User: The target is a DUF2922 domain-containing protein from Isachenkonia alkalipeptolytica: MPRLEMNFINSEGSRTRLSMNDAREDLTGNEVKNAMETIIDQDVFDFTQAQSARLVRTTYEDIDLPVE

The starting binder is a nanobody, numbered sequentially rather than by an antibody scheme: QVQLQESGGGLVQAGGSLTLSCAVSGLTFSTYAMGWFRQAPGKEREFVAAITSRRGNTYYTDSVKGRFTISRDNAKNTVFLQMNSLKPEDTAVYYCAALKSLLPIIIQGSDSAAYWGQGTQVTVSS

Here is the predicted structure of the unmutated complex.
Amino acid sequence: MPRLEMNFINSEGSRTRLSMNDAREDLTGNEVKNAMETIIDQDVFDFTQAQSARLVRTTYEDIDLPVE
Amino acid sequence: QVQLQESGGGLVQAGGSLTLSCAVSGLTFSTYAMGWFRQAPGKEREFVAAITSRRGNTYYTDSVKGRFTISRDNAKNTVFLQMNSLKPEDTAVYYCAALKSLLPIIIQGSDSAAYWGQGTQVTVSS
């Protein structure tokens, strides 16, 4: 399950990153843009623009322990 | 006590139109995003449409874009769903929802709402 990282710019030009765990594997760029615009519309964080976003994927590989 | 009461459901022929309404009481309506969800028999409840509180931006699931329109009237504490060009696949119980955030819906694909209505049945016959 990837983590979505969203980078915003505030009215002073400073960057802030928000993250969400358990993002959908099939998430599109348009869906991410819509989500970031929703955050801006709520006006809770003084964000003025969506700058960038990324999905962070973690993979796991089982390691077989030797049998004695 | 928060209440969301849907109305306007019913039986309609394919290609037809219906307007759903949801009257909201017991909360400061103008501060909540509002949404519509639907649940077809044997399926999970899915997001249909939402409208934000401040700017009135609208969001739709792909299968209804161009056919459905969400709107709100803050003076009447009411949210609407205009459904045009209805298809049998639109048959479901439709739920009104008051939303703290659209993020779980968009990003995680979950149906997360602060308050739910009781649902109204929409049946589209061919």

How does it sit on the target?

Expert: It has no reliably predicted pose. All structures and binding effects here are computed, not measured, and reflect a model's judgment of the interface.

User: Take this design as the template, meaning the best so far. Its G109, in CDR3, has no assignable contacts. Does G109Y make the association less stable?

Expert: Yes, predicted stability falls. The mutant also lacks a dependable pose, so contacts cannot explain why.

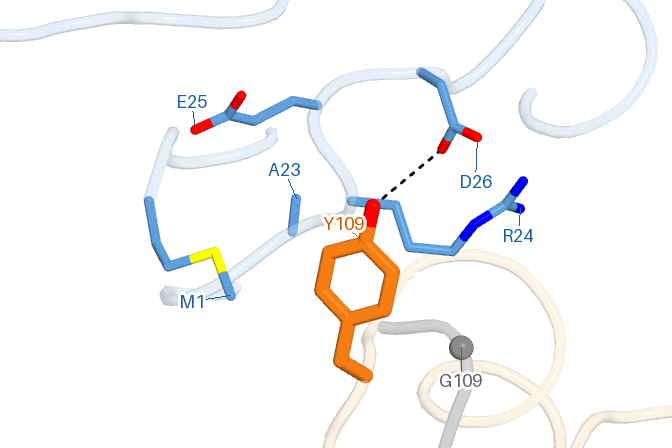
G109Y near target A23, R24 and E25, with the old side chain gray, the new one orange and target residues blue. Only one of the repeated predictions is pictured each time, with dashes for its possible hydrogen bonds; the description keeps to bonds found in a majority of the models.

User: Binder I107, also in CDR3, has no known partners either. I107V: keep or toss?

Expert: Keep; predicted binding improves, and this becomes the template. A pose emerges, with V107 nestled against target L4, M20 and A23 and sharing a backbone hydrogen bond with target R24. Valine is one carbon smaller, which may let it fit this hydrophobic spot while the backbones pair.

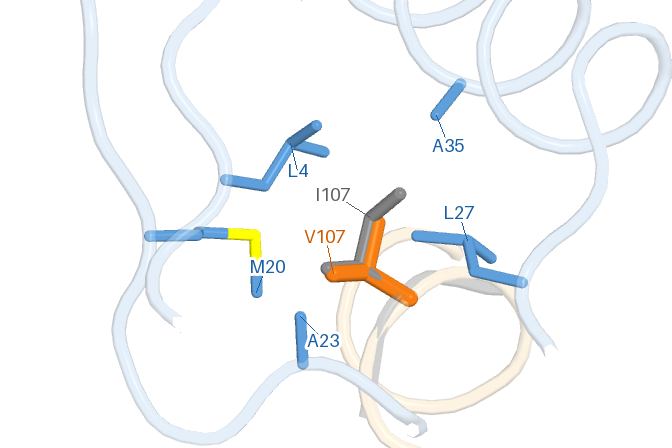
I107V with target L4, M20 and A23.

User: CDR3's P104 only grazes target M20. Is my colleague right that P104R binds more poorly than the template?

Expert: No, it is predicted to bind more strongly and is carried forward. R104 also just grazes M20, and binder Y59 loses a hydrogen bond to target T38, so contacts don't explain the gain. Removing proline's backbone constraint may help.

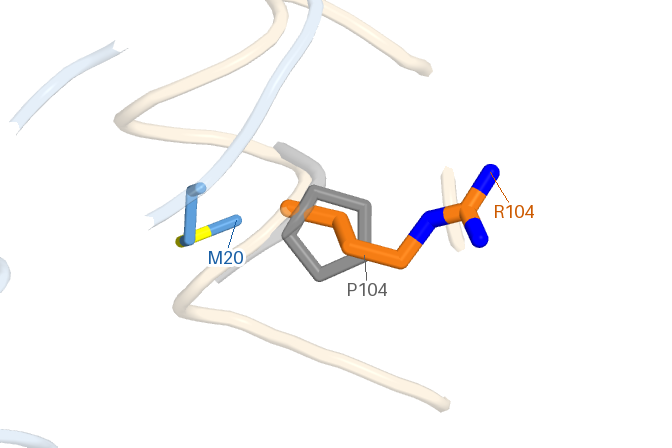
P104R beside target M20.

User: In CDR2, N57 hydrogen-bonds to target D41, and Y59 rests on target N34 and E37. In CDR3, L102 lies against target T38, and G109 brushes target R24. Does N57G+Y59G+L102I+G109H destabilize the complex?

Expert: Yes, the predicted association is far less stable, with no trustworthy pose. The glycines strip away two side chains that meet the target's helix, a plausible cost, though no substitution can be singled out.

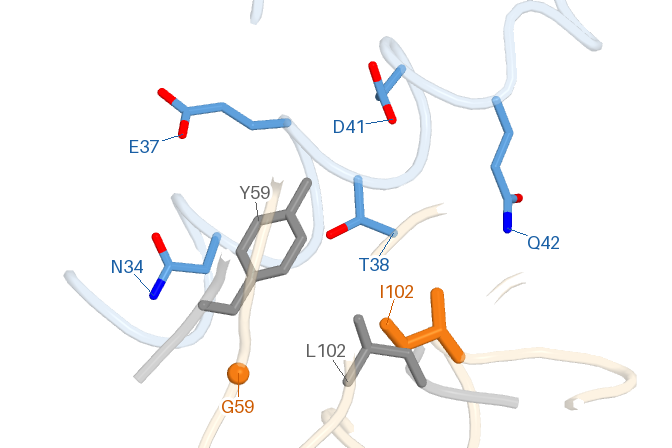
Y59G and L102I with target N34, E37 and T38.

User: Binder L103 contacts target M20, A35 and I39, R104 skims M20, and V107 sits against L4, M20 and A23 while bonding to R24. Keep or toss L103P+R104G+V107I?

Expert: Toss; predicted binding is much worse and the pose becomes uncertain. Restoring isoleucine undoes an earlier gain, and proline followed by glycine could reshape CDR3. Either might contribute.

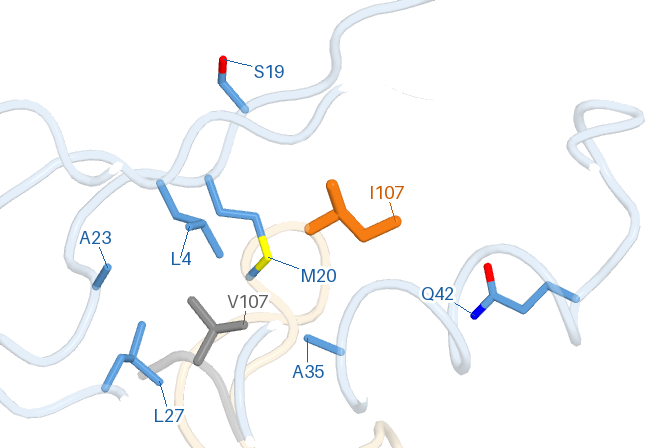
V107I with target L4, M20 and A23, the mutant laid onto the template's pose.

User: Binder T58 has no steady partner, Y59 leans on target N34 and E37, and L103 on M20, A35 and I39. My colleague expects T58P+Y59T+L103F to bind more poorly. Does it?

Expert: No, modelled binding strengthens, giving a new template. F103 keeps leucine's partners and reaches target M6, while P58 brushes N34 and T59 rests on it. Binder T52 now meets target T38, and S53 hydrogen-bonds to D41, although N57 loses its bond to D41 and V107 leaves M20. The larger ring may fill the hydrophobic patch between helix and strands better, but the three substitutions share the credit.

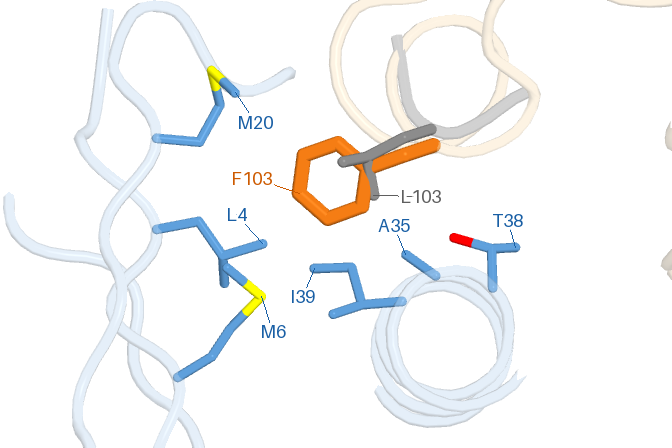
L103F among target M6, M20, A35 and I39.

User: Binder N57 now hydrogen-bonds to target E37. Does N57D make the association less stable?

Expert: No, predicted stability is about the same, and the template stays. D57 sits near the like charges of target E37 and D41, but binder R55 gains a hydrogen bond to E37's backbone and contact with I40, perhaps offsetting the repulsion.

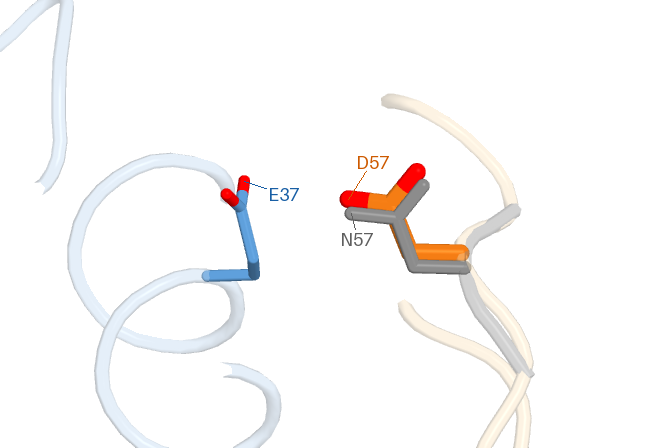
N57D beside target E37.

User: Binder G109 makes only glancing contact with target R24. Is G109P one to keep or toss?

Expert: Toss; computed binding drops sharply, and no clear pose remains. With tyrosine also unfavorable here, the loop may need glycine's small size or backbone freedom.

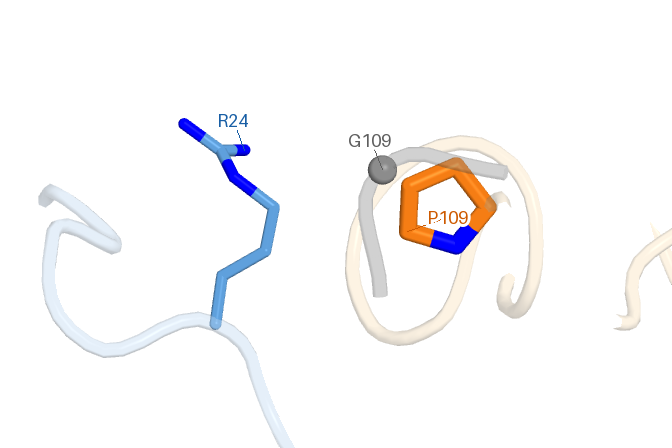
G109P near target R24.

User: In CDR2, S53 hydrogen-bonds to target D41 through both backbone and side chain, and N57 bonds to E37. Is S53A+N57Y a poorer binder, as my colleague suspects?

Expert: No, it is predicted to bind more tightly and becomes the template. A53 keeps the backbone bond, while Y57 lies across target N34 and E37 and hydrogen-bonds to N34. The ring's broad contact with the helix may outweigh the lost serine bond, though neither change is tested alone.

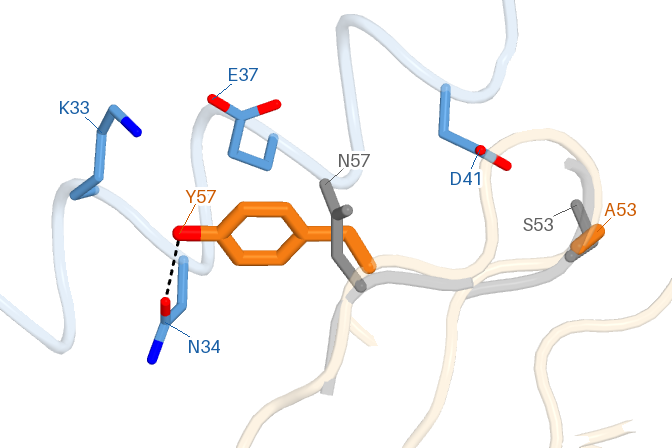
S53A+N57Y with target N34, E37 and D41.

User: Binder R54 and R55 both touch and hydrogen-bond to target D41. Y57 covers N34 and E37, bonding to N34, and T59 touches N34. Does R54K+R55S+Y57F+T59L loosen the association?

Expert: Yes, it is predicted to be less stable, so the template stands. K54 forms a salt bridge with target D43, S55 bonds to D41, L59 touches N34, and binder Q108 reaches M20. However, F57 retains only E37, T52 leaves T38, and A53 loses its bond to D41. CDR2 may sit less snugly overall, despite the new salt bridge.

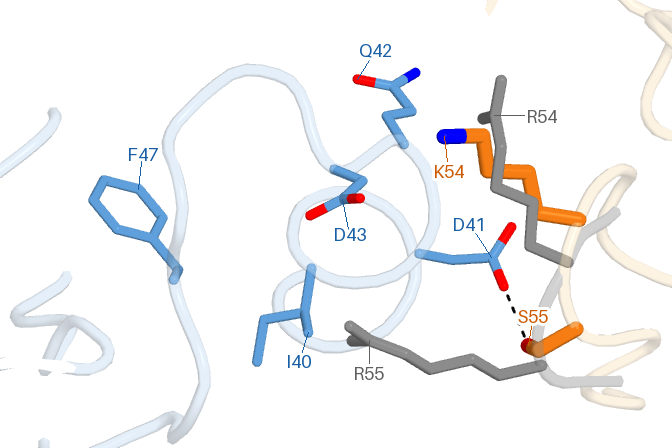
R54K and R55S with target D41 and D43.

User: CDR3's S110 has no consistent target contact. S110R: keep or toss?

Expert: Either; predicted binding is essentially unaffected, and the template keeps serine. R110 only brushes target D22, probably too loosely for the opposite charges to matter.

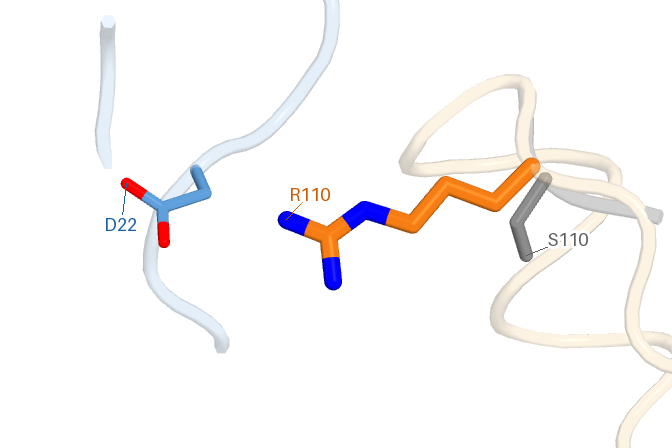
S110R near target D22.

User: Binder R55 presses on target D41 and bonds to it through the backbone. G56 skims D41, P58 skims N34, and S110 has no steady partner. My colleague thinks R55L+G56Y+P58L+S110R binds more poorly. Is that true?

Expert: No, predicted binding is stronger, and all four enter the template. L55 preserves both interactions with D41, suggesting that its position needs no positive charge. Y56 and L58 touch only lightly, and R110 has no steady contact. Binder R54 gains a hydrogen bond to target I40's backbone, and Y57 trades N34 for D41. CDR2 may settle better around the helix end, but no single substitution can be credited.

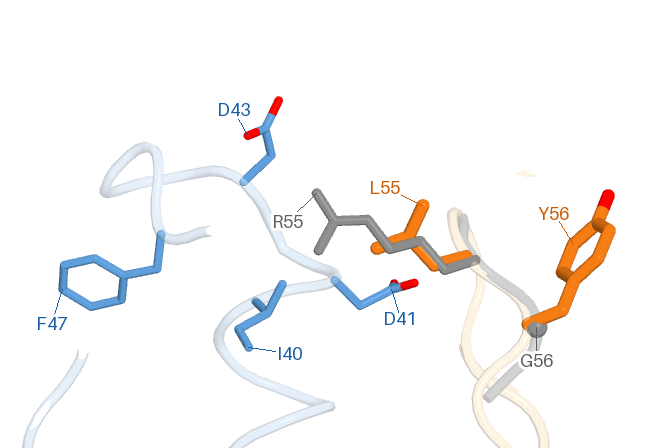
R55L and G56Y with target I40, D41 and D43.

User: Binder R54 bonds to target I40 and D41 and forms a salt bridge with D43, and T59 touches N34. F103 contacts M6, M20, A35 and I39, while V107 meets L4 and A23 and bonds to R24. Does R54K+T59R+F103I+V107I destabilize the association?

Expert: Yes, severely in the prediction, which yields no convincing pose. Two hydrophobic anchors change shape, and lysine offers fewer hydrogen-bond donors than arginine. The blame can't be divided, although isoleucine at 107 again accompanies an uncertain pose.

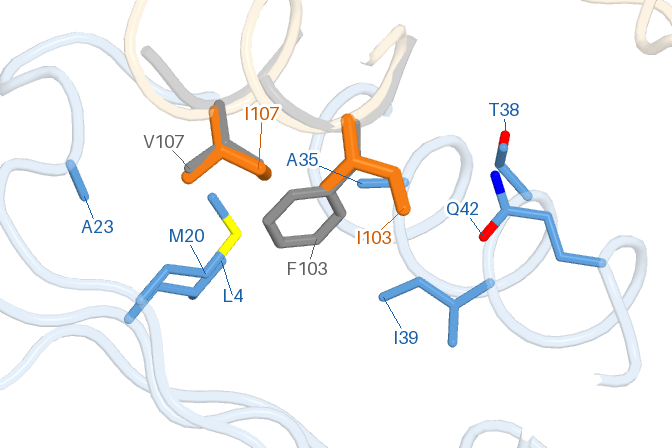
F103I and V107I with target L4, M20, A23, A35 and I39.

User: Binder L55 touches and bonds to target D41. CDR3's I106 lies against target E31, N34 and A35, and its backbone bonds to R24. Keep or toss L55F+I106Y?

Expert: Toss; modelled binding is far weaker, without a credible pose. Both substitutions add bulky rings, and either might crowd the helix.

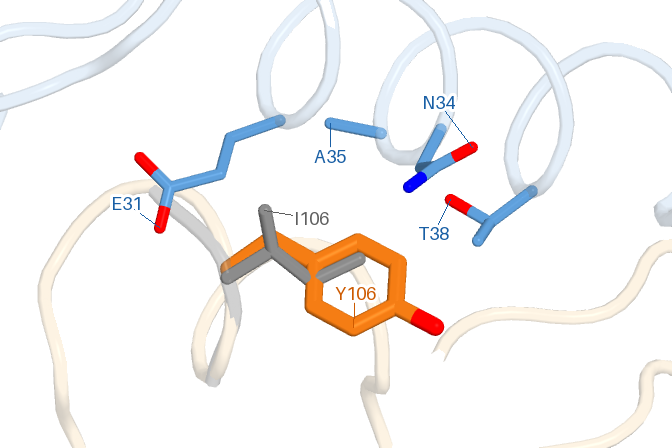
I106Y with target E31, N34, A35 and T38.

User: Binder I106 still has those helix contacts and its bond to R24. Is my colleague right that I106T binds more poorly?

Expert: Yes, predicted binding is much poorer, and the pose is no longer reliable. Threonine keeps isoleucine's branching but is smaller and polar, so hydrophobic contact around target A35 probably matters.

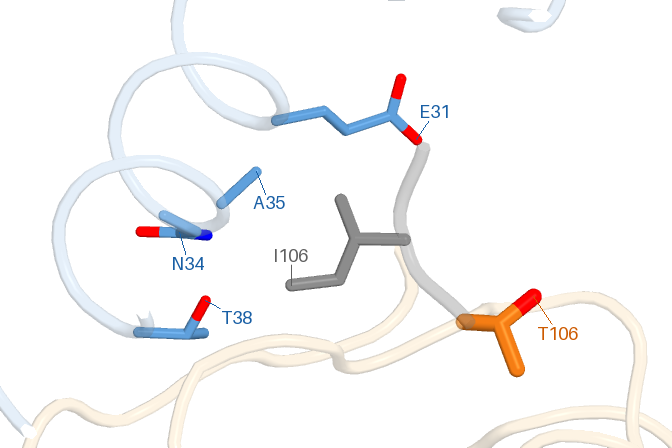
I106T with target E31, N34 and A35, the mutant laid onto the template's pose.

User: From that same seat on target E31, N34 and A35, does I106Y alone make the association less stable?

Expert: Yes, far less stable by prediction, again with no settled pose. Tyrosine could therefore account for the double mutant's decline, leaving L55F's effect unknown. The site seems to want a medium-sized, nonpolar side chain.

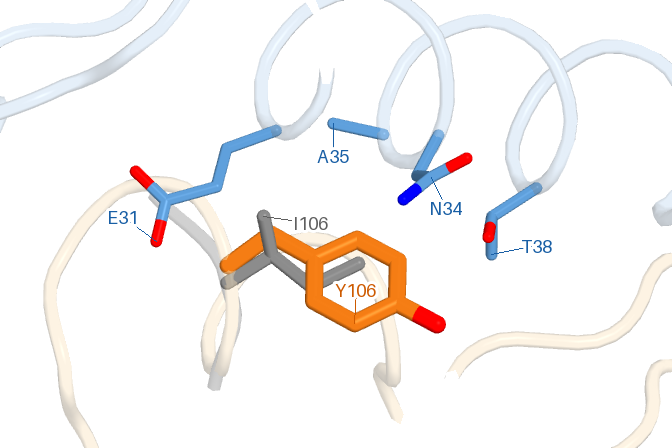
I106Y alone with target E31, N34 and A35.

User: Binder R104 still only grazes target M20. R104D: keep or toss?

Expert: Either; predicted binding is comparable, so arginine stays. D104 grazes M20 too. Binder Y57 gains contact with target I40 and V107 with M20, while Q108 loses a hydrogen bond to N21's backbone. Tolerating a charge reversal suggests that P104R's benefit comes from losing proline rather than gaining positive charge.

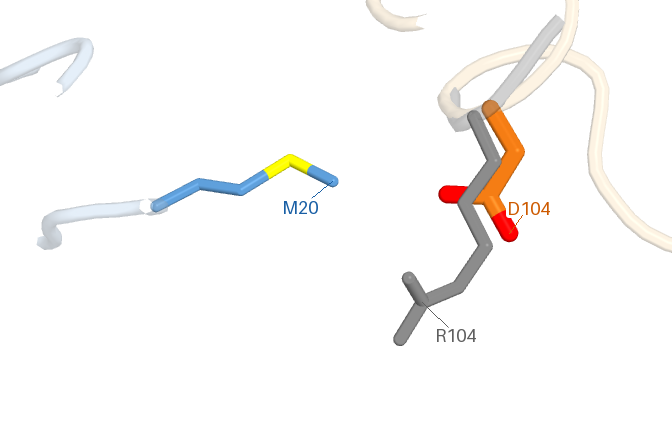
R104D beside target M20.

User: Binder L55 and Y57 rest on target D41, with Y57 also on E37. F103 contacts M6, M20, A35 and I39, and R104 skims M20. Does L55R+Y57N+F103L+R104F bind more poorly, as my colleague believes?

Expert: Yes, predicted binding is far poorer. R55 retains the D41 interactions, and F104 and V107 settle against M20, but N57 only brushes E37 and T38, and L103 gains T38 while losing M6. Binder R54 also loses its bond to I40, T59 leaves N34, and L102 leaves T38. Removing the rings at 57 and 103 plausibly weakens both loops' grip, though neither is isolated.

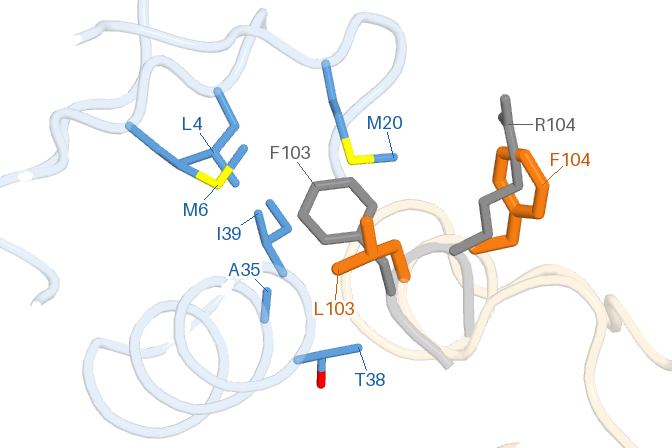
F103L and R104F with target M6, M20, A35 and I39.

User: Which design is best overall?

Expert: The template reached with R55L+G56Y+P58L+S110R, which has a confidently modelled interface and far better predicted binding than the start: QVQLQESGGGLVQAGGSLTLSCAVSGLTFSTYAMGWFRQAPGKEREFVAAITARLYYLTYTDSVKGRFTISRDNAKNTVFLQMNSLKPEDTAVYYCAALKSLFRIIVQGRDSAAYWGQGTQVTVSS

It carries S53A+R55L+G56Y+N57Y+T58L+Y59T+L103F+P104R+I107V+S110R.

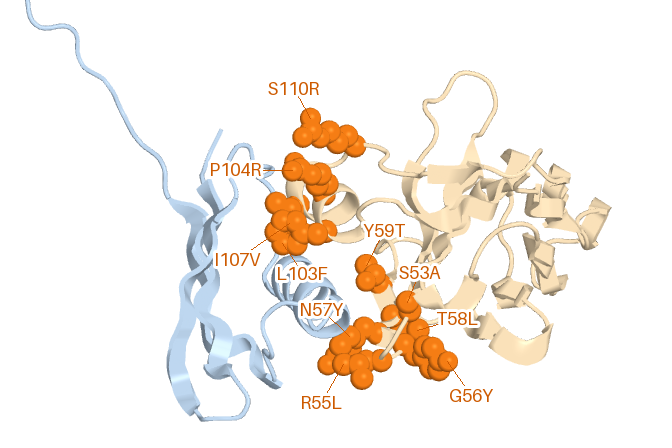
The whole final complex, target pale blue and binder pale orange, with side chains that differ from the start as orange spheres.

User: What does this target want from a binder?

Expert: The predictions favor two gripping regions. In CDR3, they favor well-fitted hydrophobic side chains: valine at 107 against target L4 and A23, isoleucine at 106 against the helix around A35, and, on evidence from combined substitutions only, phenylalanine at 103 reaching M6, M20 and I39. The backbones of 106 and 107 bond to target R24, with binder L102 on T38 and Q108 on M20 and N21 adding support.

In CDR2, they favor T52 and the backbones of 53 to 55 bonding to target D41, arginine at 54 reaching I40 and D43, and tyrosine at 57 lying on E37 and D41. These side-chain preferences are less certain, since none is isolated.

Binder position 104 tolerates either charge, and 110 either serine or arginine. The predictions argue against proline at 104, threonine or tyrosine at 106, isoleucine at 107, and proline or tyrosine in place of G109.